The target is a DUF4197 domain-containing protein from Sphingomonadaceae, and the sequence used here may represent a single domain of it.

Target sequence: MQAVGRRAVLAGFLATGVMALPGCTTIGRPSYTDIIENLLMLSSQRAFARLTQPDGFWDSQVARINMPVLFGRPGSVAQKVFRSPLFKEKLQRELNRIAEDGARVAAPIVYDAVRSLTVTDALALLRGGDTSATTFLRQSMGSGLVNAMIPELDRVMRMAEDPILNTAVNALTGVNMADAAHALALEADNAIWYEIGAQEADIRAHPESTNDGALIAALKLAKGI

The binder is a three-helix minibinder of 85 residues.

Starting sequence: SESEIVKEYYENAKKIAKDFVDENKDFYDSEALKEQTYLLRIIGQLNHYIEIAKREGFSEESINEIKEIRKEVEKEAEKVVEESQ

Backbone model:
């Protein structure tokens, strides 16, 4: 029976951290690079676990999406209607629901980026601010999430059955629908990174919640206090 | 004639908008939201008719007539928004 060969995807990184236990010889001891990758993987997994649930964006203190800029074009009558109190609330709520579909596309892409991340100064990231690792990962990915989410968000918006979203999309028929999907993807990208950063900050504040001894020790050492 | 087609465009836009709103009548929390939705759907349909009219080679006079109808509907939509604030 190959218990080591059965490392489930959900448990793979966390299982490798246990090797720090014995004696005088420490082959396989986690590096600071491994610690950063574990921190980012856990932060991302917690973020996407939340954001892909019903109301995950809407109920988040940091990830709720505001109206995209394109729905707010200056001077248009459609803009005035979209900004009206009743229409705006319903449209905003529906856009946050659609962002859950964007997050489902984004999750595996972020996980792959964490696994392939090249870090030249992992200790600096550990000793940086509460979201320093997230900021580094986001910078390394550039426009990658935005570009990946656009096709799914375009598809969901075009097929919208919600009366408010359908009406908003229909009212903008003289505007490029791809521009609307791009604007929502930009907002969803910001929201996703804010949530990942919030999860990193929470892990740094409560490292014991990870049950990863090497990560706990590294995070306590990085506080230097 | 193009003028008769423009009148049909507007009557069809109103019918399509009414049918949409009536089909979804239980969704609307207020008469203001319902009326805003109705007027926006007319505007959207008129935008489509302007594009169709251009492709079908309608005169600029006929296309402008559709645009003037849209402008009047836009004025009503703006009024409804102002009254609901």
């Amino acid at each position: 029976m190959q218990a080591v060969g059965r490392r489930a995807v959900l448990a793979g990184f966390l299982a490798t951290g246990v090797m720090a236990l014995p004696g005088c010889t420490t082959i396989g001891r986690p590096s600071y690079t491994d610690i950063i990758e574990n921190l980012l993987m856990l932060s991302s997994q917690r973020a996407f676990a939340r954001l892909t649930q019903p109301d995950g964006f809407w109920d988040s203190q940091v990830a709720r999406i505001n109206m995209p800029v394109l729905f707010g074009r200056p001077g248009s009558v459609a803009q005035k209607v979209f900004r009206s109190p009743l229409f705006k609330e319903k449209l905003q709520r529906e856009l946050n629901r659609i962002a859950e579909d964007g997050a489902r596309v984004a999750a595996p892409i972020v996980y792959d980026a964490v696994r392939s991340l090249t870090v030249t100064d992992a200790l600096a990231l550990l000793r940086g601010g509460d979201t320093s690792a997230t900021t580094f990962l986001r910078q390394s990915m550039g426009s990658g999430l935005v570009n990946a989410m656009i096709p799914e968000l375009d598809r969901v918006m075009r097929m919208a059955e919600d009366p408010i979203l359908n009406t908003a999309v229909n009212a903008l028929t003289g505007v490029n629908m791809a521009d609307a999907a791009h604007a929502l993807a930009l907002e969803a990208d910001n929201a996703i990174w804010y949530e990942i950063g919030a999860q990193e900050a929470d892990i740094r504040a409560h490292p014991e919640s990870t049950n990863d001894g090497a990560l706990i020790a590294a995070l306590k050492l990085a506080k230097g206090i | 004639s193009e003028s008769e087609i423009v009148k049909e465009y507007y009557e069809n836009a109103k019918k399509i908008a009414k049918d949409f709103v009536d089909e979804n009548k239980d969704f609307y929390d207020s008469e203001a939201l319902k009326e805003q939705t109705y007027l926006l759907r007319i505007i959207g349909q008129l935008n489509h008719y302007i594009e169709i009219a251009k492709r079908e080679g309608f005169s600029e006079e006929s296309i402008n007539e559709i645009k003037e109808i849209r402008k009047e509907v836009e004025k009503e939509a703006e009024k409804v928004v102002e009254e609901s604030q």

The site comprises two largely helical stretches of the target, V77 to K90 and D162 to A171, which mix hydrophobic side chains with polar and charged ones. All structures and binding effects described here come from computation rather than experiment. Each mutant is compared with the parent, the best design so far, and its mutations are discarded unless it improves on that design. Mutations always refer to the binder.

## Mutant 1: L33R and E51F

Binder L33 rests against target L86, F87, K90 and I164, while binder E51 has no lasting contact. Predicted binding is sharply reduced, and no reliable pose emerges. A charge among hydrophobic residues and beside a lysine is the likely problem, although E51F could contribute.

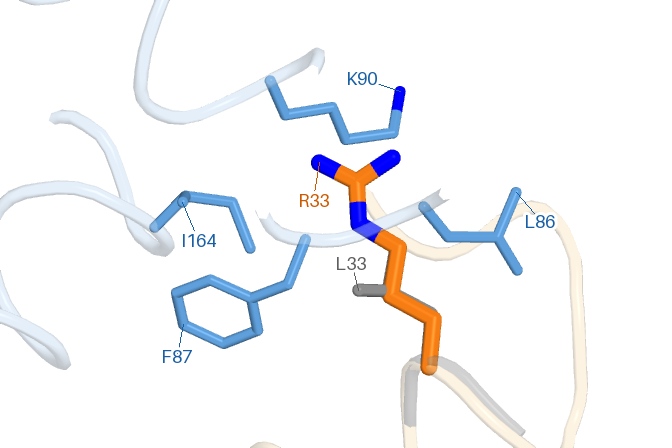
L33R overlaid on the parent's pose, with the old side chain in gray, the new in orange, and target L86, F87, K90 and I164 in blue. Only one of the repeated predictions is pictured each time, with dashes for its possible hydrogen bonds; the text goes by what most predictions agree on, which may be fewer bonds.

## Mutant 2: R41K and A77Q

Binder R41 hydrogen-bonds to target N166 and T167 and lies against N170; binder A77 grazes target V77 and V81. By the model, this mutant is far less likely to bind, and its placement is uncertain. Lysine may not reproduce arginine's hydrogen bonds, or glutamine may crowd the interface.

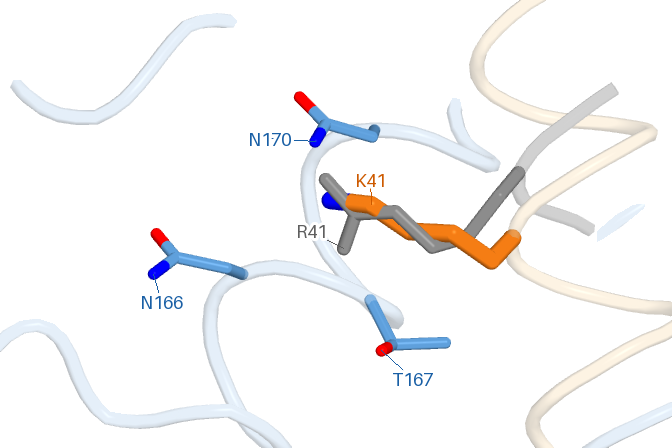
R41K with target N166, T167 and N170.

## Mutant 3: F27W

Binder F27, in helix 1, contacts target K90, P163 and I164. Predicted binding is essentially unchanged, so phenylalanine stays. Tryptophan meets target D162 and P163, apparently trading one set of contacts for another of similar value.

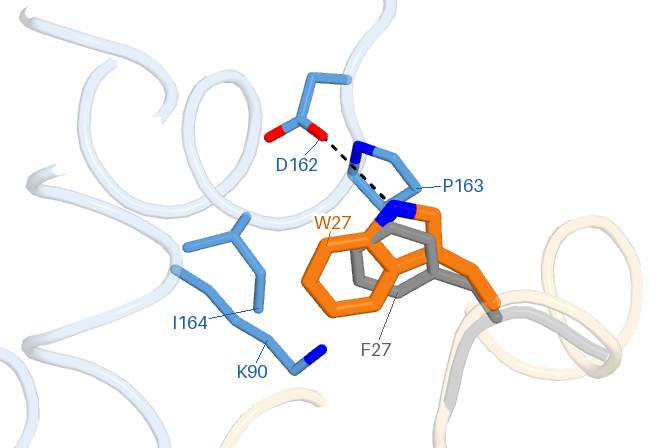
F27W with target K90, D162, P163 and I164.

## Mutant 4: G44T and S84T

Binder G44, in helix 2, only brushes target N170, A171 and T173, and binder S84 makes no steady contact. The modelled interaction gets stronger, and this mutant becomes the parent. Binder T44 sits against target N170 and A171, while binder T84 skims target S84 and P85; binder L40 loses target F87. Filling the space beside glycine plausibly explains the gain, but neither mutation is tested alone.

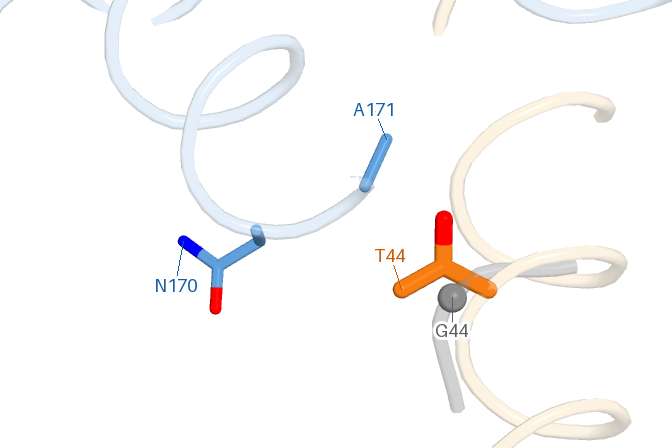
G44T with target N170 and A171.

## Mutant 5: L40W and I43Y

Binder L40 nestles among target A78, V81, F82 and T167, and binder I43 just reaches target V77. Predicted affinity is much lower, with no dependable pose. Two large aromatic rings may simply not fit where helix 2 meets the target.

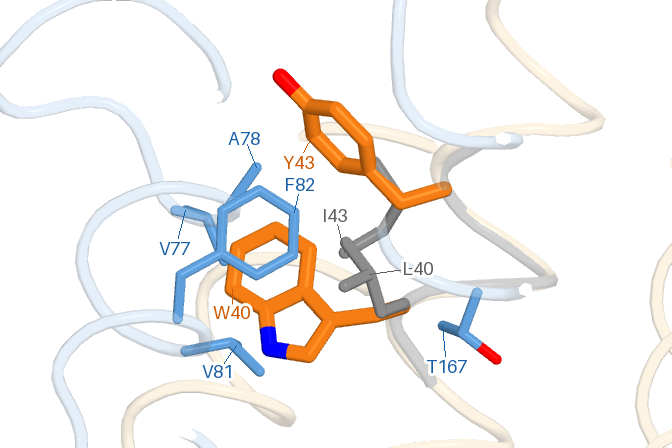
L40W and I43Y overlaid on the parent's pose, with target V77, A78, V81, F82 and T167.

## Mutant 6: F27M and L33M

In this parent, binder F27 touches target P163, and binder L33 touches target L86, F87, K90 and I164. The pair reduces predicted binding. Binder M27 keeps its partner, but M33 loses target L86. Nearby contacts also rearrange, and binder Q36 gives up its hydrogen bond to target S84. Flexible methionines may hold this surface less precisely.

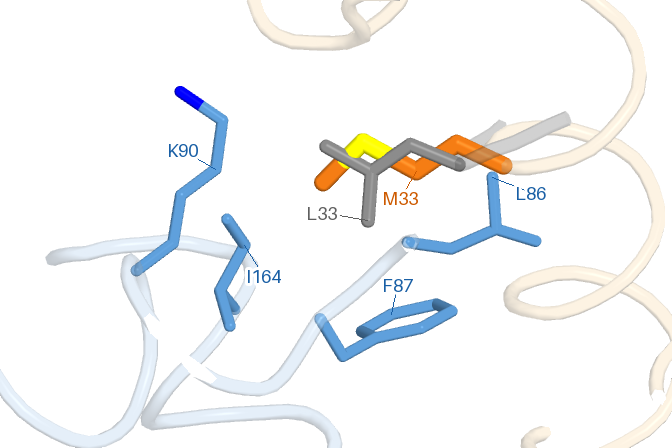
L33M with target L86, F87, K90 and I164.

## Mutant 7: E74M and A77D

From helix 3, binder E74 leans on target V77, which binder A77 touches lightly. The modelled interaction gets weaker. Binder D77 forms a salt bridge with target K80, but binder M74 only grazes target G75 and K80, and binder L40 loses target A78 and V81. The new charge pair seems not to repay the lost packing.

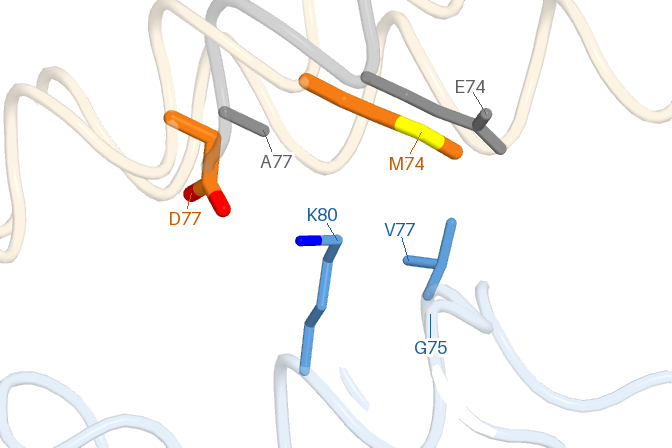
E74M and A77D with target G75, V77 and K80.

## Mutant 8: Q36M

Binder Q36, in helix 2, hydrogen-bonds to target S84. Predicted affinity is higher with methionine, and the mutation is carried forward. Binder M36 lies against target V81 and S84, suggesting that nonpolar contact here is worth more than a hydrogen bond for which water can compete.

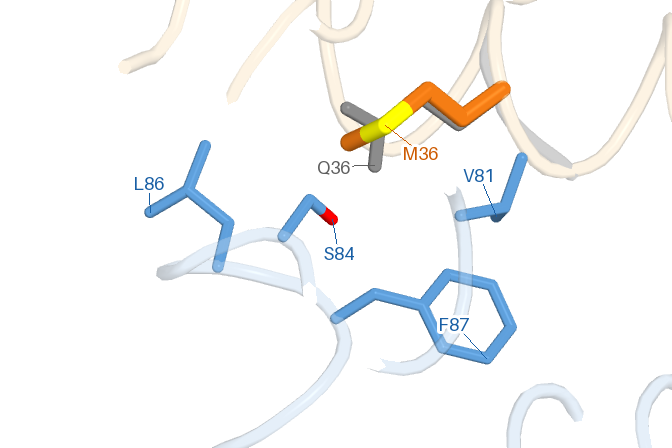
Q36M with target V81, S84, L86 and F87.

## Mutant 9: F20L and N24H

Binder F20 and N24 both cover target P163, and F20 also reaches target N166. Predicted binding is greatly reduced. Both replacements retain target P163, and binder H24 adds a hydrogen bond to the backbone of target E161. Binder R41, however, loses its hydrogen bond to target T167 and its contact with N170, so changes in helix 1 may be unsettling helix 2.

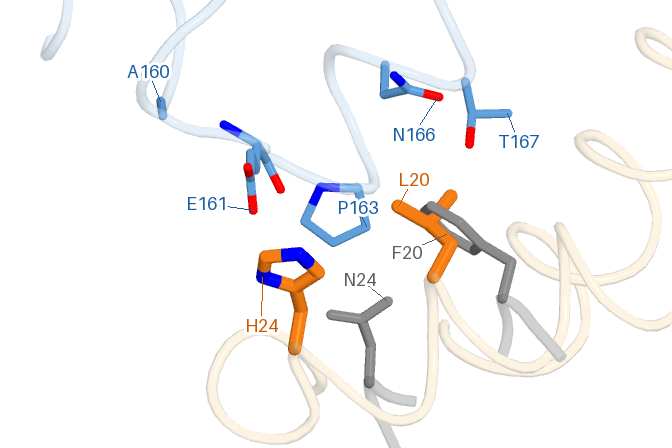
F20L and N24H with target E161, P163, N166 and T167.

## Mutant 10: R41S and E78Y

Binder R41 hydrogen-bonds to target N166 and T167, while binder E78 touches target V77 and forms a salt bridge with K80. The model finds this mutant much less likely to bind and cannot place it with confidence. Serine lacks arginine's reach and tyrosine lacks glutamate's charge, so either loss could be responsible.

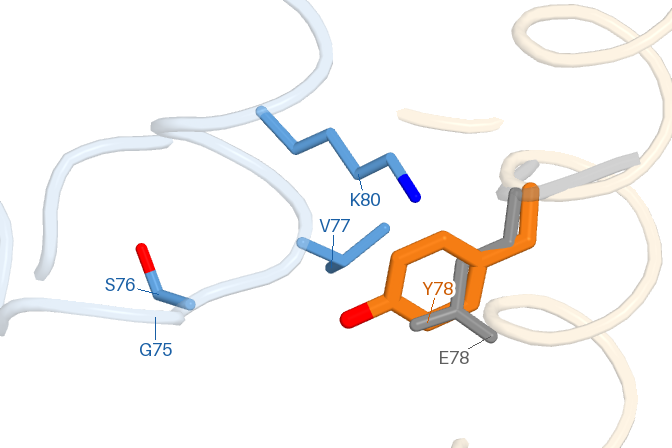
E78Y with target G75, S76, V77 and K80.

## Mutant 11: D29Y and E74Q

Binder D29, in a loop, forms a salt bridge with target K90, and binder E74 contacts target V77. Predicted affinity is far lower. The pose shifts, with binder Y29 lying against target L86 and K90 and hydrogen-bonding to the L86 backbone. Since binder Q74 retains its contact, the missing salt bridge is the likelier cause.

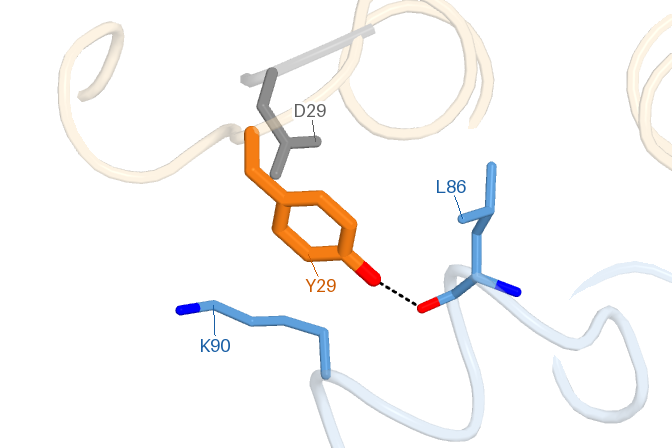
D29Y with target L86 and K90.

## Mutant 12: R41M and E74L

Binder R41 engages target N166, T167 and N170, and binder E74 meets target V77. The modelled interaction gets much weaker, leaving no trustworthy pose. Methionine is long but cannot donate arginine's hydrogen bonds, which may explain the result, though E74L is not separated from it.

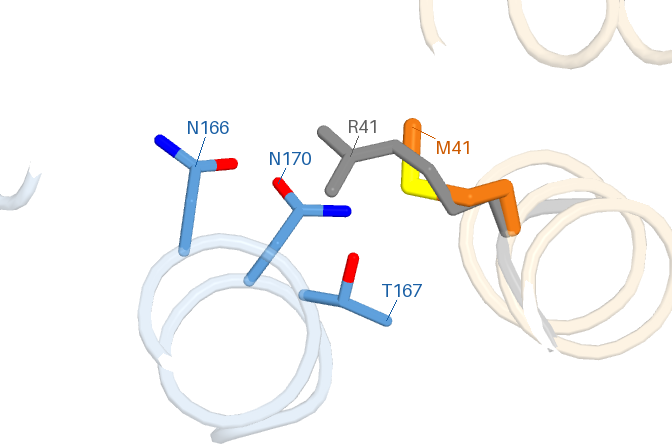
R41M overlaid on the parent's pose, with target N166, T167 and N170.

## Mutant 13: L33I and E74A

Binder L33 now contacts target F87, K90 and I164, with binder E74 against target V77. These mutations reduce predicted binding by a wide margin. Binder A74 keeps its partner, whereas I33 leaves target F87 and I164 and touches L86 and K90. Isoleucine branches closer to the backbone than leucine, so shape probably matters as well as hydrophobicity.

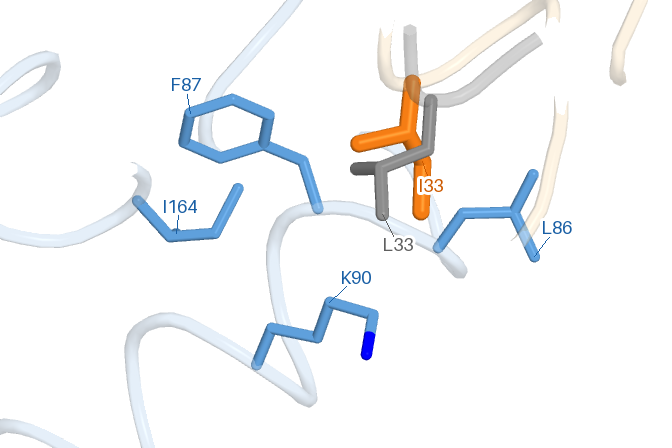
L33I with target L86, F87, K90 and I164.

## Mutant 14: L33M and R41E

Binder L33 sits against target F87, K90 and I164, and binder R41 hydrogen-bonds to target N166 and T167. By the model, binding is far less likely. Binder M33 loses target F87 and I164, binder E41 keeps only a hydrogen bond to target T167, and the salt bridge from binder D29 disappears. Both mutations plausibly contribute.

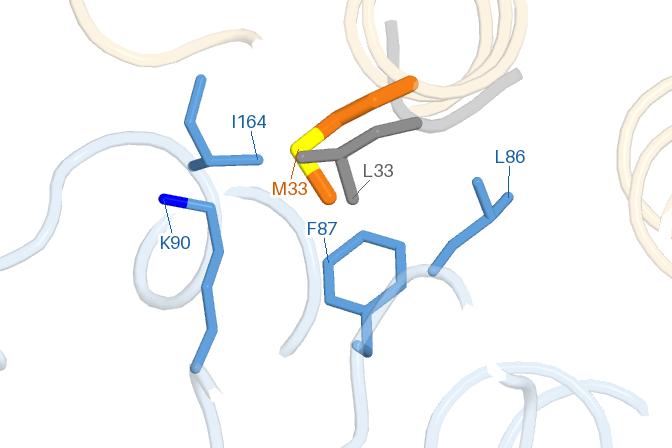
L33M with target L86, F87, K90 and I164.

## Mutant 15: E31P and T37V

Binder E31, near the start of helix 2, has no steady target contact, while binder T37 touches target T167. Predicted binding is improved, and the parent takes on both mutations. Binder V37 keeps that contact, P31 adds none, and L40 gains target A171. Valine may suit a partly buried position better than the similarly shaped but polar threonine, and proline may steady the helix's first turn; their shares are unknown.

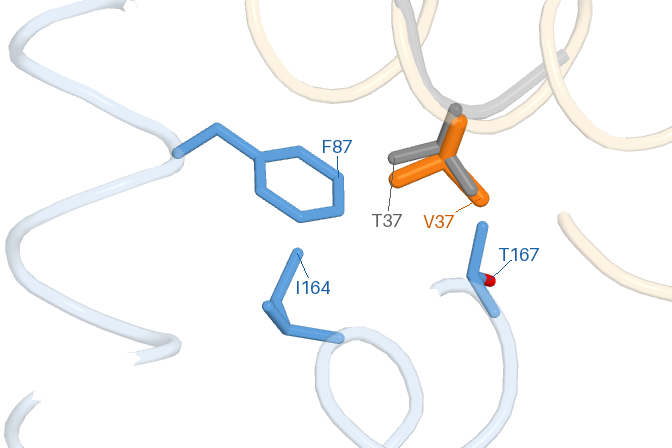
T37V with target F87, I164 and T167.

## Mutant 16: V37I and R41K

Binder V37 and R41 both lie against target T167, and R41 hydrogen-bonds to it and to target N166. Predicted affinity is lower. Both replacements still touch target T167, but binder K41 hydrogen-bonds only to target N166. Lysine's single amino group seems unable to span both partners, and isoleucine's extra bulk may add to the cost.

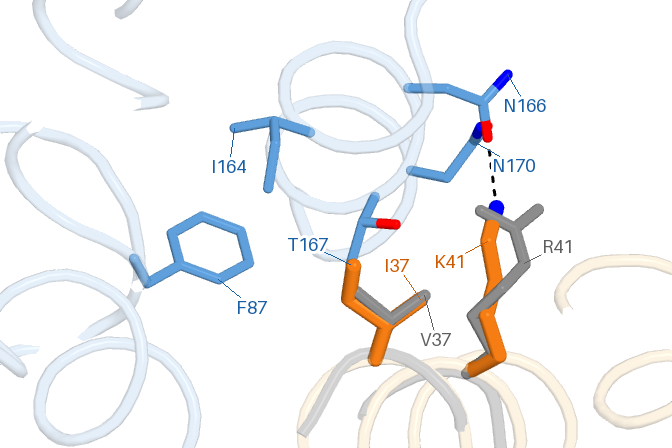
R41K and V37I with target F87, I164, N166, T167 and N170.

## Mutant 17: N64K and E74Q

Binder N64 has no lasting contact, and binder E74 rests on target V77. The modelled interaction is about the same, and the parent is retained. Binder K64 stays clear of the target and Q74 preserves its contact. The charge at position 74 therefore appears dispensable, which points to D29Y as the main cost in mutant 11.

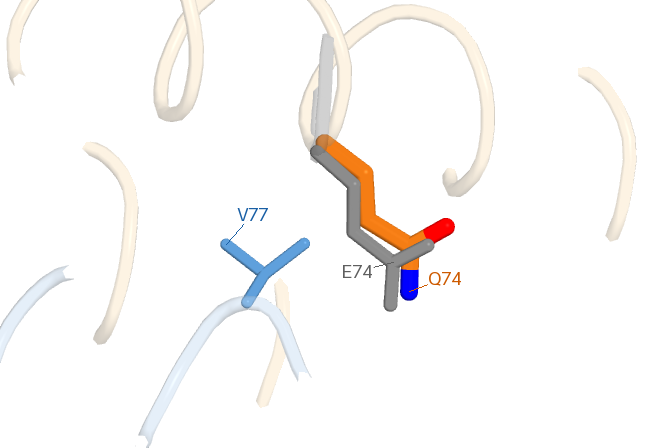
E74Q with target V77.

## The resulting design and the target's preferences

The best design is mutant 15, which differs from the start by E31P, Q36M, T37V, G44T and S84T. Its predicted binding is greatly improved over the start, and its interface is modelled with confidence.

Final sequence: SESEIVKEYYENAKKIAKDFVDENKDFYDSPALKEMVYLLRIITQLNHYIEIAKREGFSEESINEIKEIRKEVEKEAEKVVEETQ

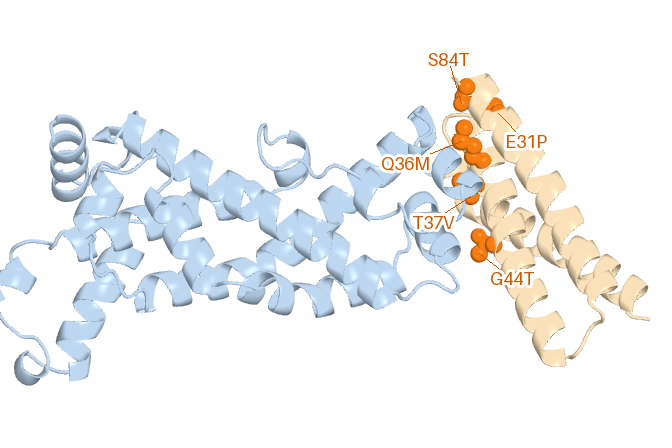
The final complex, with the target in pale blue, the binder in pale orange, and side chains that differ from the start as orange spheres.

The predictions favor a closely fitted, largely nonpolar face on binder helix 2. It has leucine at 33 against target F87 and I164, methionine at 36 against target V81 and S84, and leucine at 40 against target A78, V81 and F82. Compact side chains complete it, with valine at 37 on target T167 and threonine at 44 on target N170 and A171. Among the gains, only Q36M is isolated; the others come in pairs.

Around this face, the predictions favor aromatic residues at binder 20 and 27 over target P163, arginine at 41 to bridge target N166 and T167, and acidic residues at 29 and 78 opposite target K90 and K80, respectively. They disfavor designs that replace binder L33 or R41, put large rings at 40 and 43 together, or gain a peripheral polar contact at the expense of the central ones.